# Changing a minibinder against polymerase delta-interacting protein 2

The binder covered a patch of strands and adjoining loops on polymerase delta-interacting protein 2 from Platyhelminthes. Aromatic side chains and a histidine formed the middle of this surface, with lysines and an arginine around its edge. All structures and outcomes here were computed, and none was checked by experiment.

Target sequence: MTEGIRTTTVPFFMGRRLVVGERPEKYIRYWRYLIRLENLSSERVQLRERFWKVFSITGSLESVRGKGVVGMQPILAEDSPIFQYHSHVQVPVPWAHMWGSLRFERPNGSSFDVKIPSFPLCDRAYWSGNGNKPKEKVK

Starting binder, 80 residues: NNDEWYEMALLIVREYLKRKGIDISLEISDDGSYYTIKSGDKTKIFRKPADAIKYLIDYFEKNPSKLSGNFLEFLRFVLQ

Predicted complex (target, then binder):
């Protein structure tokens, strides 16, 4: 919880698709994630910007920055304290983690960042047993 | 479920450390009940995945030249 904003994140695996023409065979994995934002304070705040990072098994780190979420800059106030949305992400690896922050703006123009803790983008179908034998080569 | 997410993070950690060939490694027991971290002559065993992650953070904070900032940033955000 950051500055009276409670966050909930739920990732959903949507499957993998073969990348045509790649050798060795490579897959893109598709994920949806639910973000729930709840303003537990009495202050009216507006979501302005998102920052995401995705760390993959290869050691690469990808960053995304943009205005709002899902084309919106929702206002969270005492009479409408909850905003929930789905979005999606694709990764060219079977295992990654994603995290980030959402920047909110107060009525006086000051801002603060709400942290989104790391959540997994890990396709367990490509680990045998307890993850000791990966079934797919990764660079 | 924080423990499940920590466990998945440690799968990534194990494979990443292996690929980089640095002098610290992570092993996960066959039944997934414990985590073994080996560095130099030292061996540490953890039953909770969060404790293994905390140990790695402390290790790389004390040895900053051994790893990219991307990996340490990832570890810190896993625990948040």
């Amino acid at each position: 919880m950051t500055e009276g904003i409670r966050t909930t994140t739920v990732p959903f695996f949507m499957g993998r698709r073969l990348v045509v023409g790649e050798r060795p065979e490579k897959y893109i994995r598709y994920w949806r994630y639910l973000i729930r934002l709840e303003n537990l304070s009495s202050e009216r705040v507006q979501l302005r910007e998102r920052f995401w990072k995705v760390f993959s098994i290869t050691g690469s780190l990808e960053s995304v920055r943009g205005k709002g979420v899902v084309g919106m800059q929702p206002i969270l106030a005492e009479d409408s304290p909850i905003f929930q949305y789905h979005s999606h992400v694709q990764v060219p690896v079977p295992w990654a983690h994603m995290w980030g922050s959402l920047r909110f703006e107060r009525p006086n123009g000051s801002s603060f960042d709400v942290k989104i803790p790391s959540f997994p983008l890990c396709d367990r179908a490509y680990w045998s047993g307890n993850g000791n034998k990966p079934k797919e080569k990764v660079k | 479920n924080n423990d499940e997410w920590y466990e998945m993070a440690l799968l990534i950690v194990r494979e990443y450390l292996k690929r980089k060939g640095i002098d610290i490694s992570l092993e996960i027991s066959d039944d997934g009940s414990y985590y073994t971290i080996k560095s130099g002559d030292k061996t540490k065993i953890f039953r909770k995945p969060a404790d293994a992650i905390k140990y790695l953070i402390d290790y790389f904070e004390k040895n900053p030249s051994k790893l990219s900032g991307n990996f340490l940033e990832f570890l810190r955000f896993v625990l948040q």

Two binder helices faced the patch. Helix 1 ran past target P120, H97 and I57, while helix 3 lay against target F55 and W99. Every change below was made in the binder, and each mutant was built on and compared with the current lead, initially the starting design.

## 1. S29->L + F77->L

Loop residue S29 grazed target N130, and F77 in helix 3 rested on target W99. The mutant scored below the starting design. No reliable pose emerged, leaving it unclear whether either leucine was more to blame.

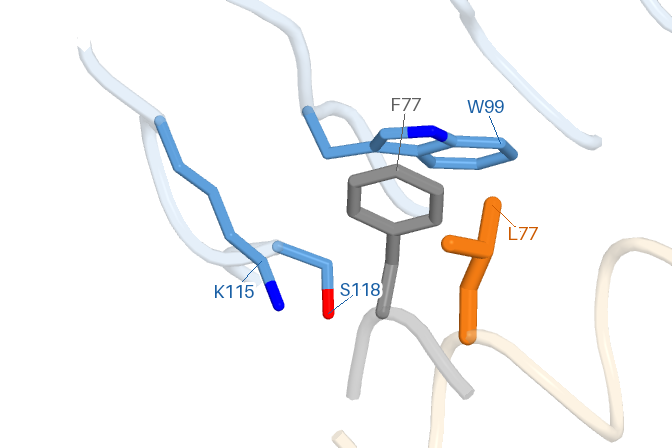
F77->L near target W99, K115 and S118, with the old side chain gray, the new one orange and target residues blue. In every panel, a dashed line is a polar contact in that particular model; the description keeps to bonds found in a majority of the models.

## 2. M8->N + F77->N

In helix 1, M8 lay against target P120, C122 and R124, while F77 covered target W99. This pair scored above the starting design and became the current lead. N77 kept the W99 contact, N8 only brushed target W95, H97 and P120, and binder W5 lost target P11. Small polar groups may suit these sites near charged target residues, though the contacts did not explain the gain.

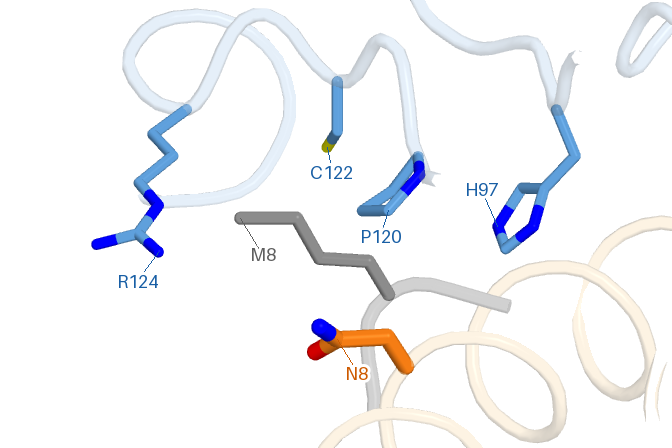
M8->N among target H97, P120, C122 and R124.

## 3. R19->Y + N70->V

R19 of helix 1 touched target I57 and hydrogen-bonded to the V138 backbone. N70 of helix 3 met target F55 and L61 and bonded to the G59 backbone. The result fell far below the current lead, with no dependable pose. Valine cannot make a side-chain hydrogen bond and tyrosine lacks arginine's charge, so either loss could have mattered.

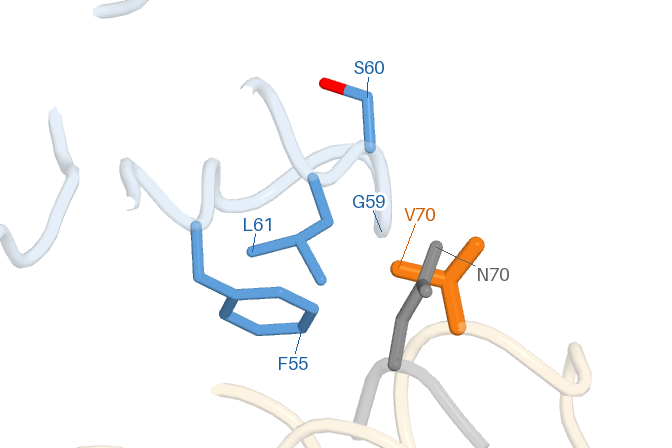
N70->V beside target F55, G59, S60 and L61.

## 4. E15->P + R19->K

E15 leaned on target I57 and W95, and R19, one turn along, reached target I57 and V138. The mutant scored far below the current lead and could not be placed with confidence. Proline lacks the backbone NH a helix needs and plausibly distorted helix 1, although the lysine may have contributed.

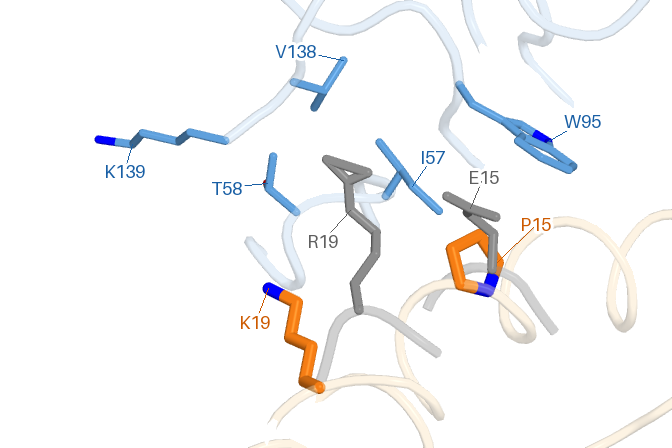
R19->K + E15->P laid onto the earlier design's pose, near target I57, W95 and V138.

## 5. F74->I + N77->S

F74 sat among target F55, H97 and W99, with N77 also against W99. Together the changes scored far below the current lead. No trustworthy complex was predicted. Isoleucine is hydrophobic but has no flat ring, and probably fitted this aromatic cluster poorly.

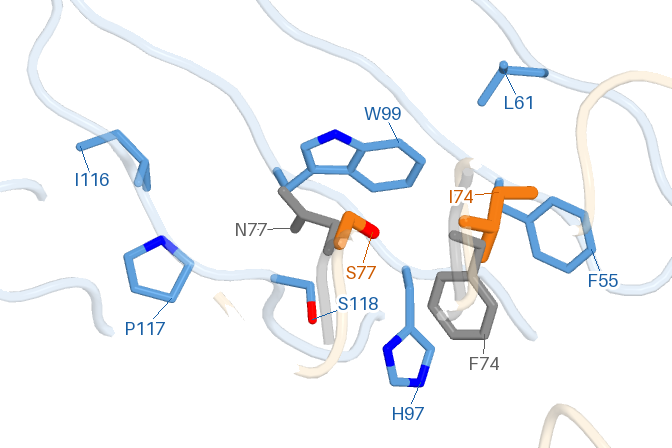
F74->I + N77->S laid onto the earlier design's pose, near target F55, H97 and W99.

## 6. W5->F + N8->R

W5, early in helix 1, covered target S118, F119 and P120, and N8 lightly touched target W95, H97 and P120. This mutant came in below the current lead. F5 reached only target H97 and S118, and R8 sat close to target R124. Repulsion between the arginines may have outweighed a new bond from binder R14 to the target G131 backbone.

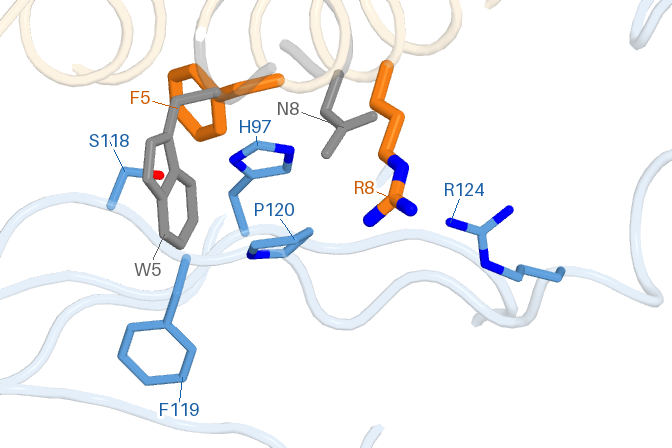
W5->F + N8->R with target H97, S118, P120 and R124.

## 7. E73->G + N77->Q

E73 in helix 3 formed a salt bridge with target K53 and, like N77, touched target W99. The pair scored far below the current lead, and its pose was uncertain. Glycine removes the charge and makes a helix less stable, so it was the likelier cause.

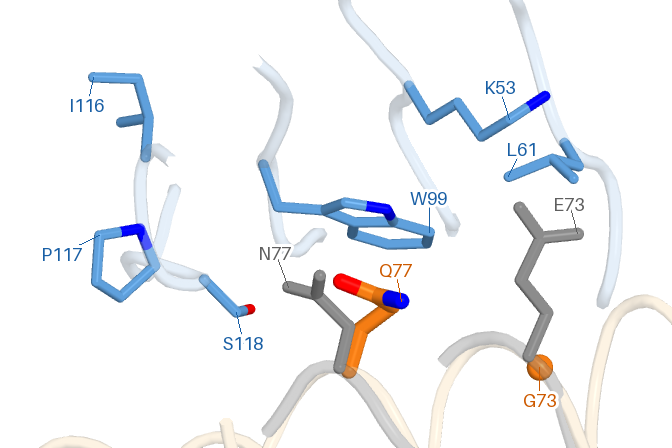
N77->Q + E73->G near target K53, L61 and W99.

## 8. W5->V + N77->I

W5 spanned target S118 to P120, while N77 rested against target W99. With both replaced, the binder scored below the current lead. V5 barely reached the target, I77 contacted W99 and S118, and binder N70 lost its bond to target G59. Isoleucine may have been too hydrophobic for this edge, but its effect was not isolated.

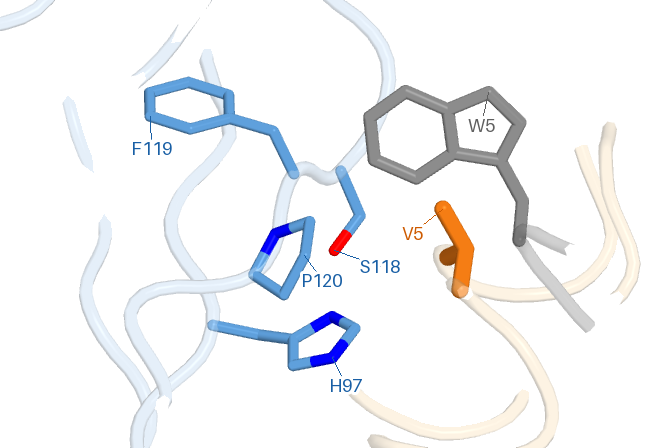
W5->V beside target H97, S118, F119 and P120.

## 9. Y16->F + F74->E

Y16 of helix 1 lay across target F55, I57 and G59, and F74 occupied the target's aromatic cluster. The score dropped far below that of the current lead. There was no credible pose. Burying a carboxylate among rings seemed costlier than removing a tyrosine hydroxyl.

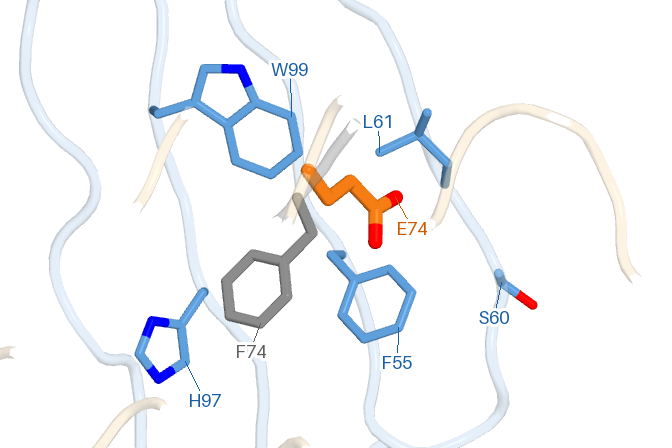
F74->E laid onto the earlier design's pose, among target F55, H97 and W99.

## 10. L11->Q + Y16->A

L11 in helix 1 contacted target W95 and W127, and Y16 covered target F55, I57 and G59. The mutant scored far above the current lead and replaced it. Q11 only skimmed the tryptophans, while A16 kept F55 and I57 and made a backbone-to-backbone hydrogen bond with I57. Binder W5 and I12 gained target H97 and S56, respectively, and N8 bonded to H97. Removing bulk probably let helix 1 settle closer, though neither change was tested alone.

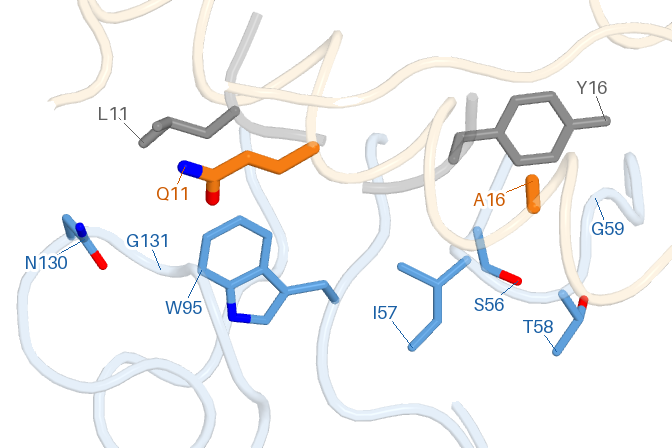
Y16->A + L11->Q near target S56, I57, G59 and W95.

## 11. N8->D + R19->K

N8 now hydrogen-bonded to target H97, and R19 to the backbone of target I57 and V138. This combination scored below the current lead. D8 traded the H97 bond for a salt bridge with target R124, and K19 left I57, touching T58 and bonding to the V138 and K139 backbone. Charge pairing apparently did not repay the lost bonds.

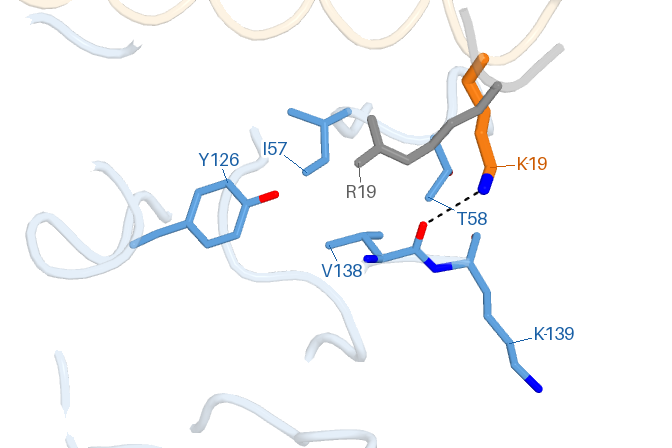
R19->K near target I57, T58, V138 and K139.

## 12. A16->M + R19->I

A16 fitted against target F55 and I57, and R19 bridged target I57 and V138. The mutant landed far below the current lead. M16 added target G59, but I19 merely touched V138, and binder I12 lost target S56 and I57. Renewed bulk may have lifted the helix just as the arginine's hydrogen bonds disappeared.

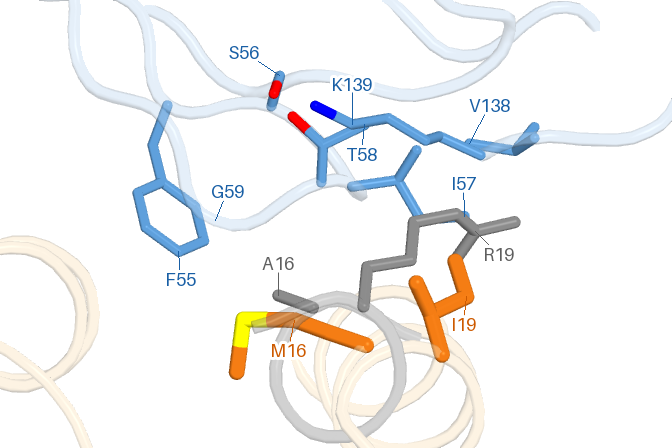
A16->M + R19->I with target F55, I57, G59 and V138.

## 13. Q11->Y + F74->W

Q11 grazed target W95 and W127, while F74 nestled among target F55, H97 and W99. The two larger side chains scored below the current lead. Y11 pressed on both tryptophans and target G131, and W74 kept the cluster and bonded to target S118. However, binder W5 and N8 lost their links to H97, and R19 no longer leaned on target I57, suggesting that the bulk displaced helix 1.

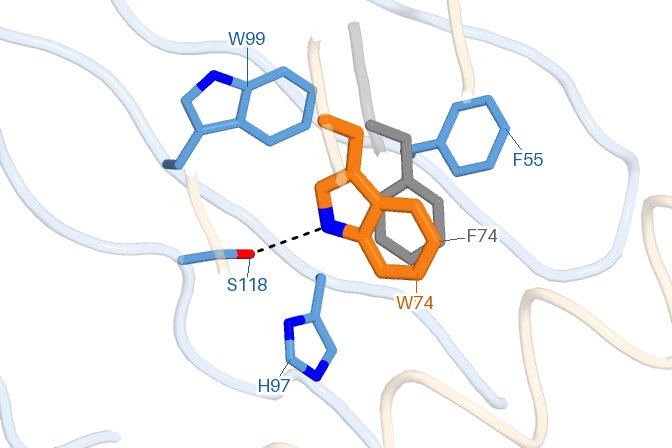
F74->W among target F55, H97, W99 and S118.

## 14. W5->V + S29->Q

W5 contacted target H97 and S118 to P120, whereas S29 scarcely reached target N132. The mutant scored about level with the current lead, which was retained. V5 just brushed H97, Q29 had no lasting contact, and binder R19 gained a bond to target Y126. The tryptophan thus seemed dispensable here, pointing tentatively to I77 in mutant 8.

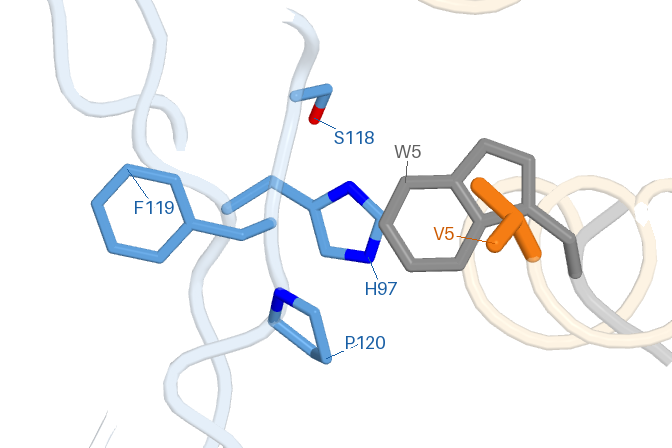
W5->V next to target H97, S118, F119 and P120.

## 15. R14->Q + N70->D

R14 in helix 1 grazed target N132, and N70 touched target L61. The score hardly moved, so the current lead stayed. Q14 made no steady contact, while D70 kept L61 and bonded to its backbone. Binder K20 gained a bond to target S60 as A16 lost its bond to target I57. Position 70 appeared to accept either small polar residue.

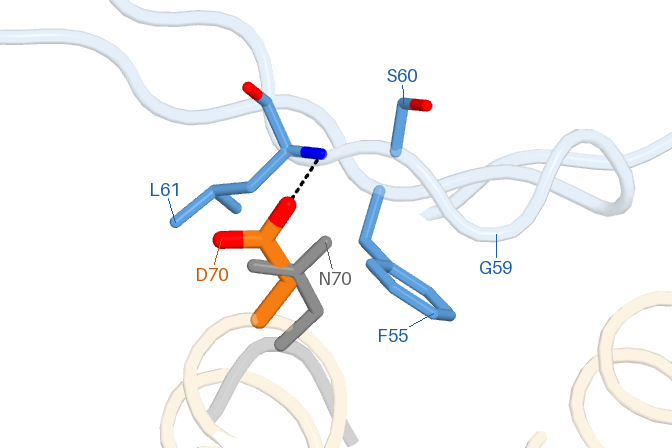
N70->D beside target F55, G59, S60 and L61.

## 16. N8->S + N77->Q

N8 hydrogen-bonded to target H97, and N77 touched target W99 and bonded to K115. This mutant roughly tied the current lead and was not kept. S8 preserved the H97 bond, and Q77 stayed on W99 while bonding to target S118. Similar polar groups seemed to do similar jobs, which further implicated the glycine in mutant 7.

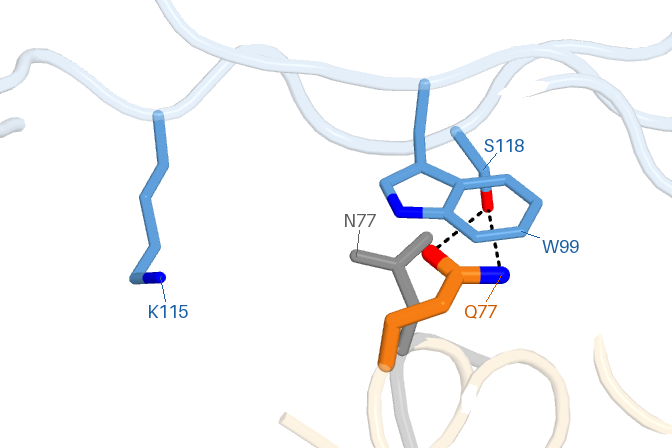
N77->Q with target W99, K115 and S118.

## 17. W5->I + F74->A

W5 lay over target H97 and S118 to P120, and F74 filled the space by target F55, H97 and W99. The mutant scored far below the current lead. The binder shifted, I5 lost steady contact and A74 barely reached F55. Binder N8 also lost its bond to H97. Since valine had been tolerated at position 5, removing the F74 ring was the likelier cause.

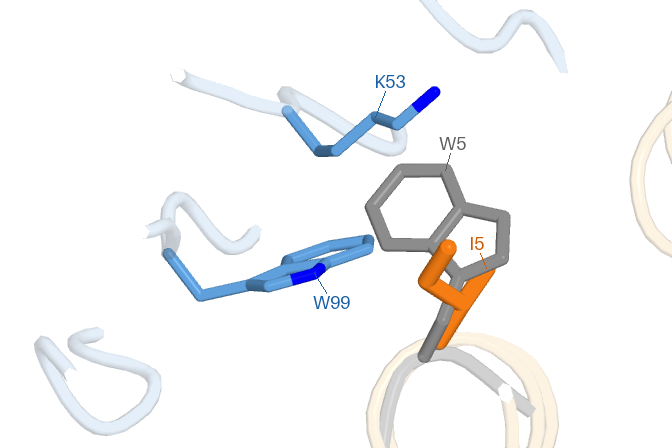
W5->I with the old binder laid onto the new pose, showing target K53 and W99.

## 18. I12->L + R14->V

I12, midway along helix 1, contacted target F55 to I57 and W95 to H97, while R14 barely met target N132. The pair scored above the current lead and took its place. L12 kept all those partners except S56, and V14 had no steady contact. Binder N8 gained a bond to target W95 and the A9 backbone one to H97, while W5 exchanged target H97 and S118 for P11. Leucine's shape and helix preference may have seated the helix better, though valine's share was unknown.

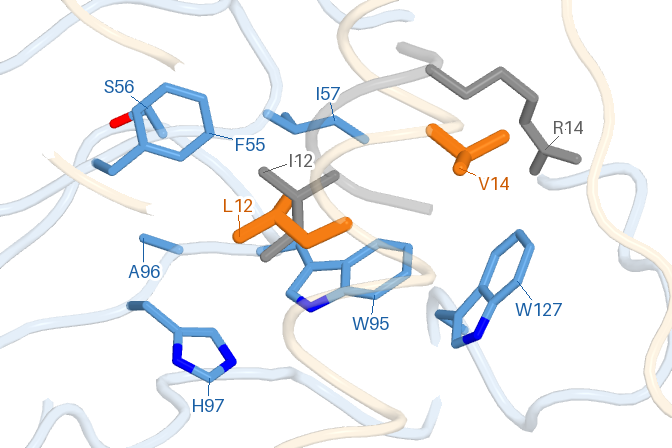
I12->L + R14->V near target F55, I57, W95 and H97.

## 19. Q11->M + N77->S

Q11 rested on target W95, and N77 hydrogen-bonded to target W99 and K115. The mutant scored on a par with the current lead and was set aside. M11 added target W127, while S77 touched W99 without the bonds. Either the effects cancelled or both were small, and serine's acceptability pointed toward I74 in mutant 5.

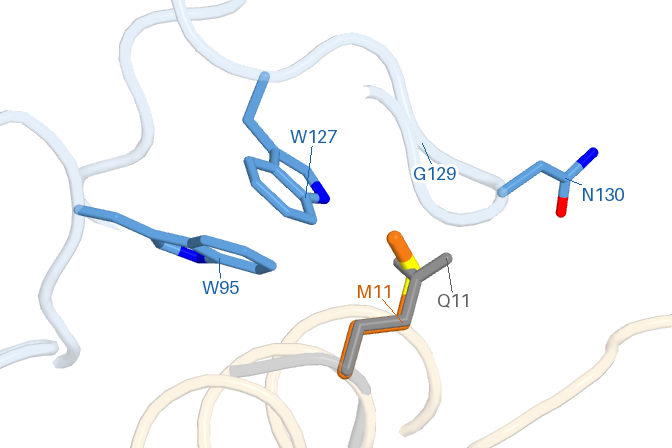
Q11->M near target W95, W127, G129 and N130.

## What this target wants from a binder

Mutant 18 was the best design. It carried M8->N + L11->Q + I12->L + R14->V + Y16->A + F77->N, scored far above the start and had a confidently predicted interface.

Final binder: NNDEWYENALQLVVEALKRKGIDISLEISDDGSYYTIKSGDKTKIFRKPADAIKYLIDYFEKNPSKLSGNFLEFLRNVLQ

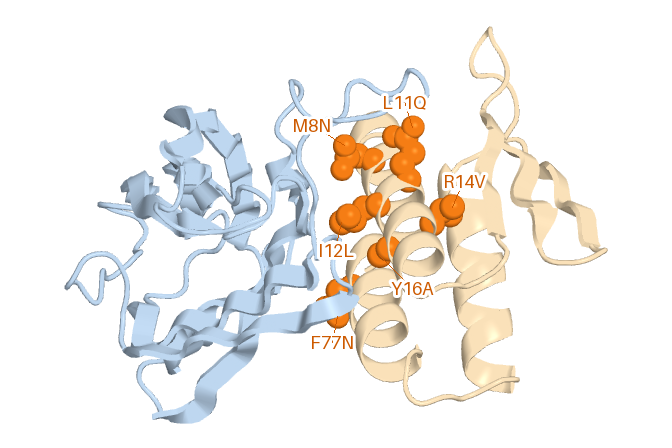
The final complex, with the target pale blue, the binder pale orange and side chains that differ from the start as orange spheres.

The predictions favored a hydrophobic center made of binder L12, between target F55, I57, W95 and H97, and binder F74, among target F55, H97 and W99. Every mutant that replaced F74 or R19 scored lower, although each carried a second change. Small alanine was favored at binder position 16, with arginine at 19 beside target I57.

Around that center, the predictions favored polar binder residues: asparagine or serine at 8 for target H97, asparagine or aspartate at 70 near L61, glutamate at 73 for K53, and asparagine, glutamine or serine at 77 by W99. Binder positions 5 and 14 appeared more forgiving, and 11 accepted glutamine or methionine.

The predictions argued against charge at binder position 8, bulk at 16, hydrophobic side chains at 70 and 77, and proline or glycine within the contacting helices. Extra contacts from larger side chains did not reliably help, and a close fit of helix 1 appeared to matter more.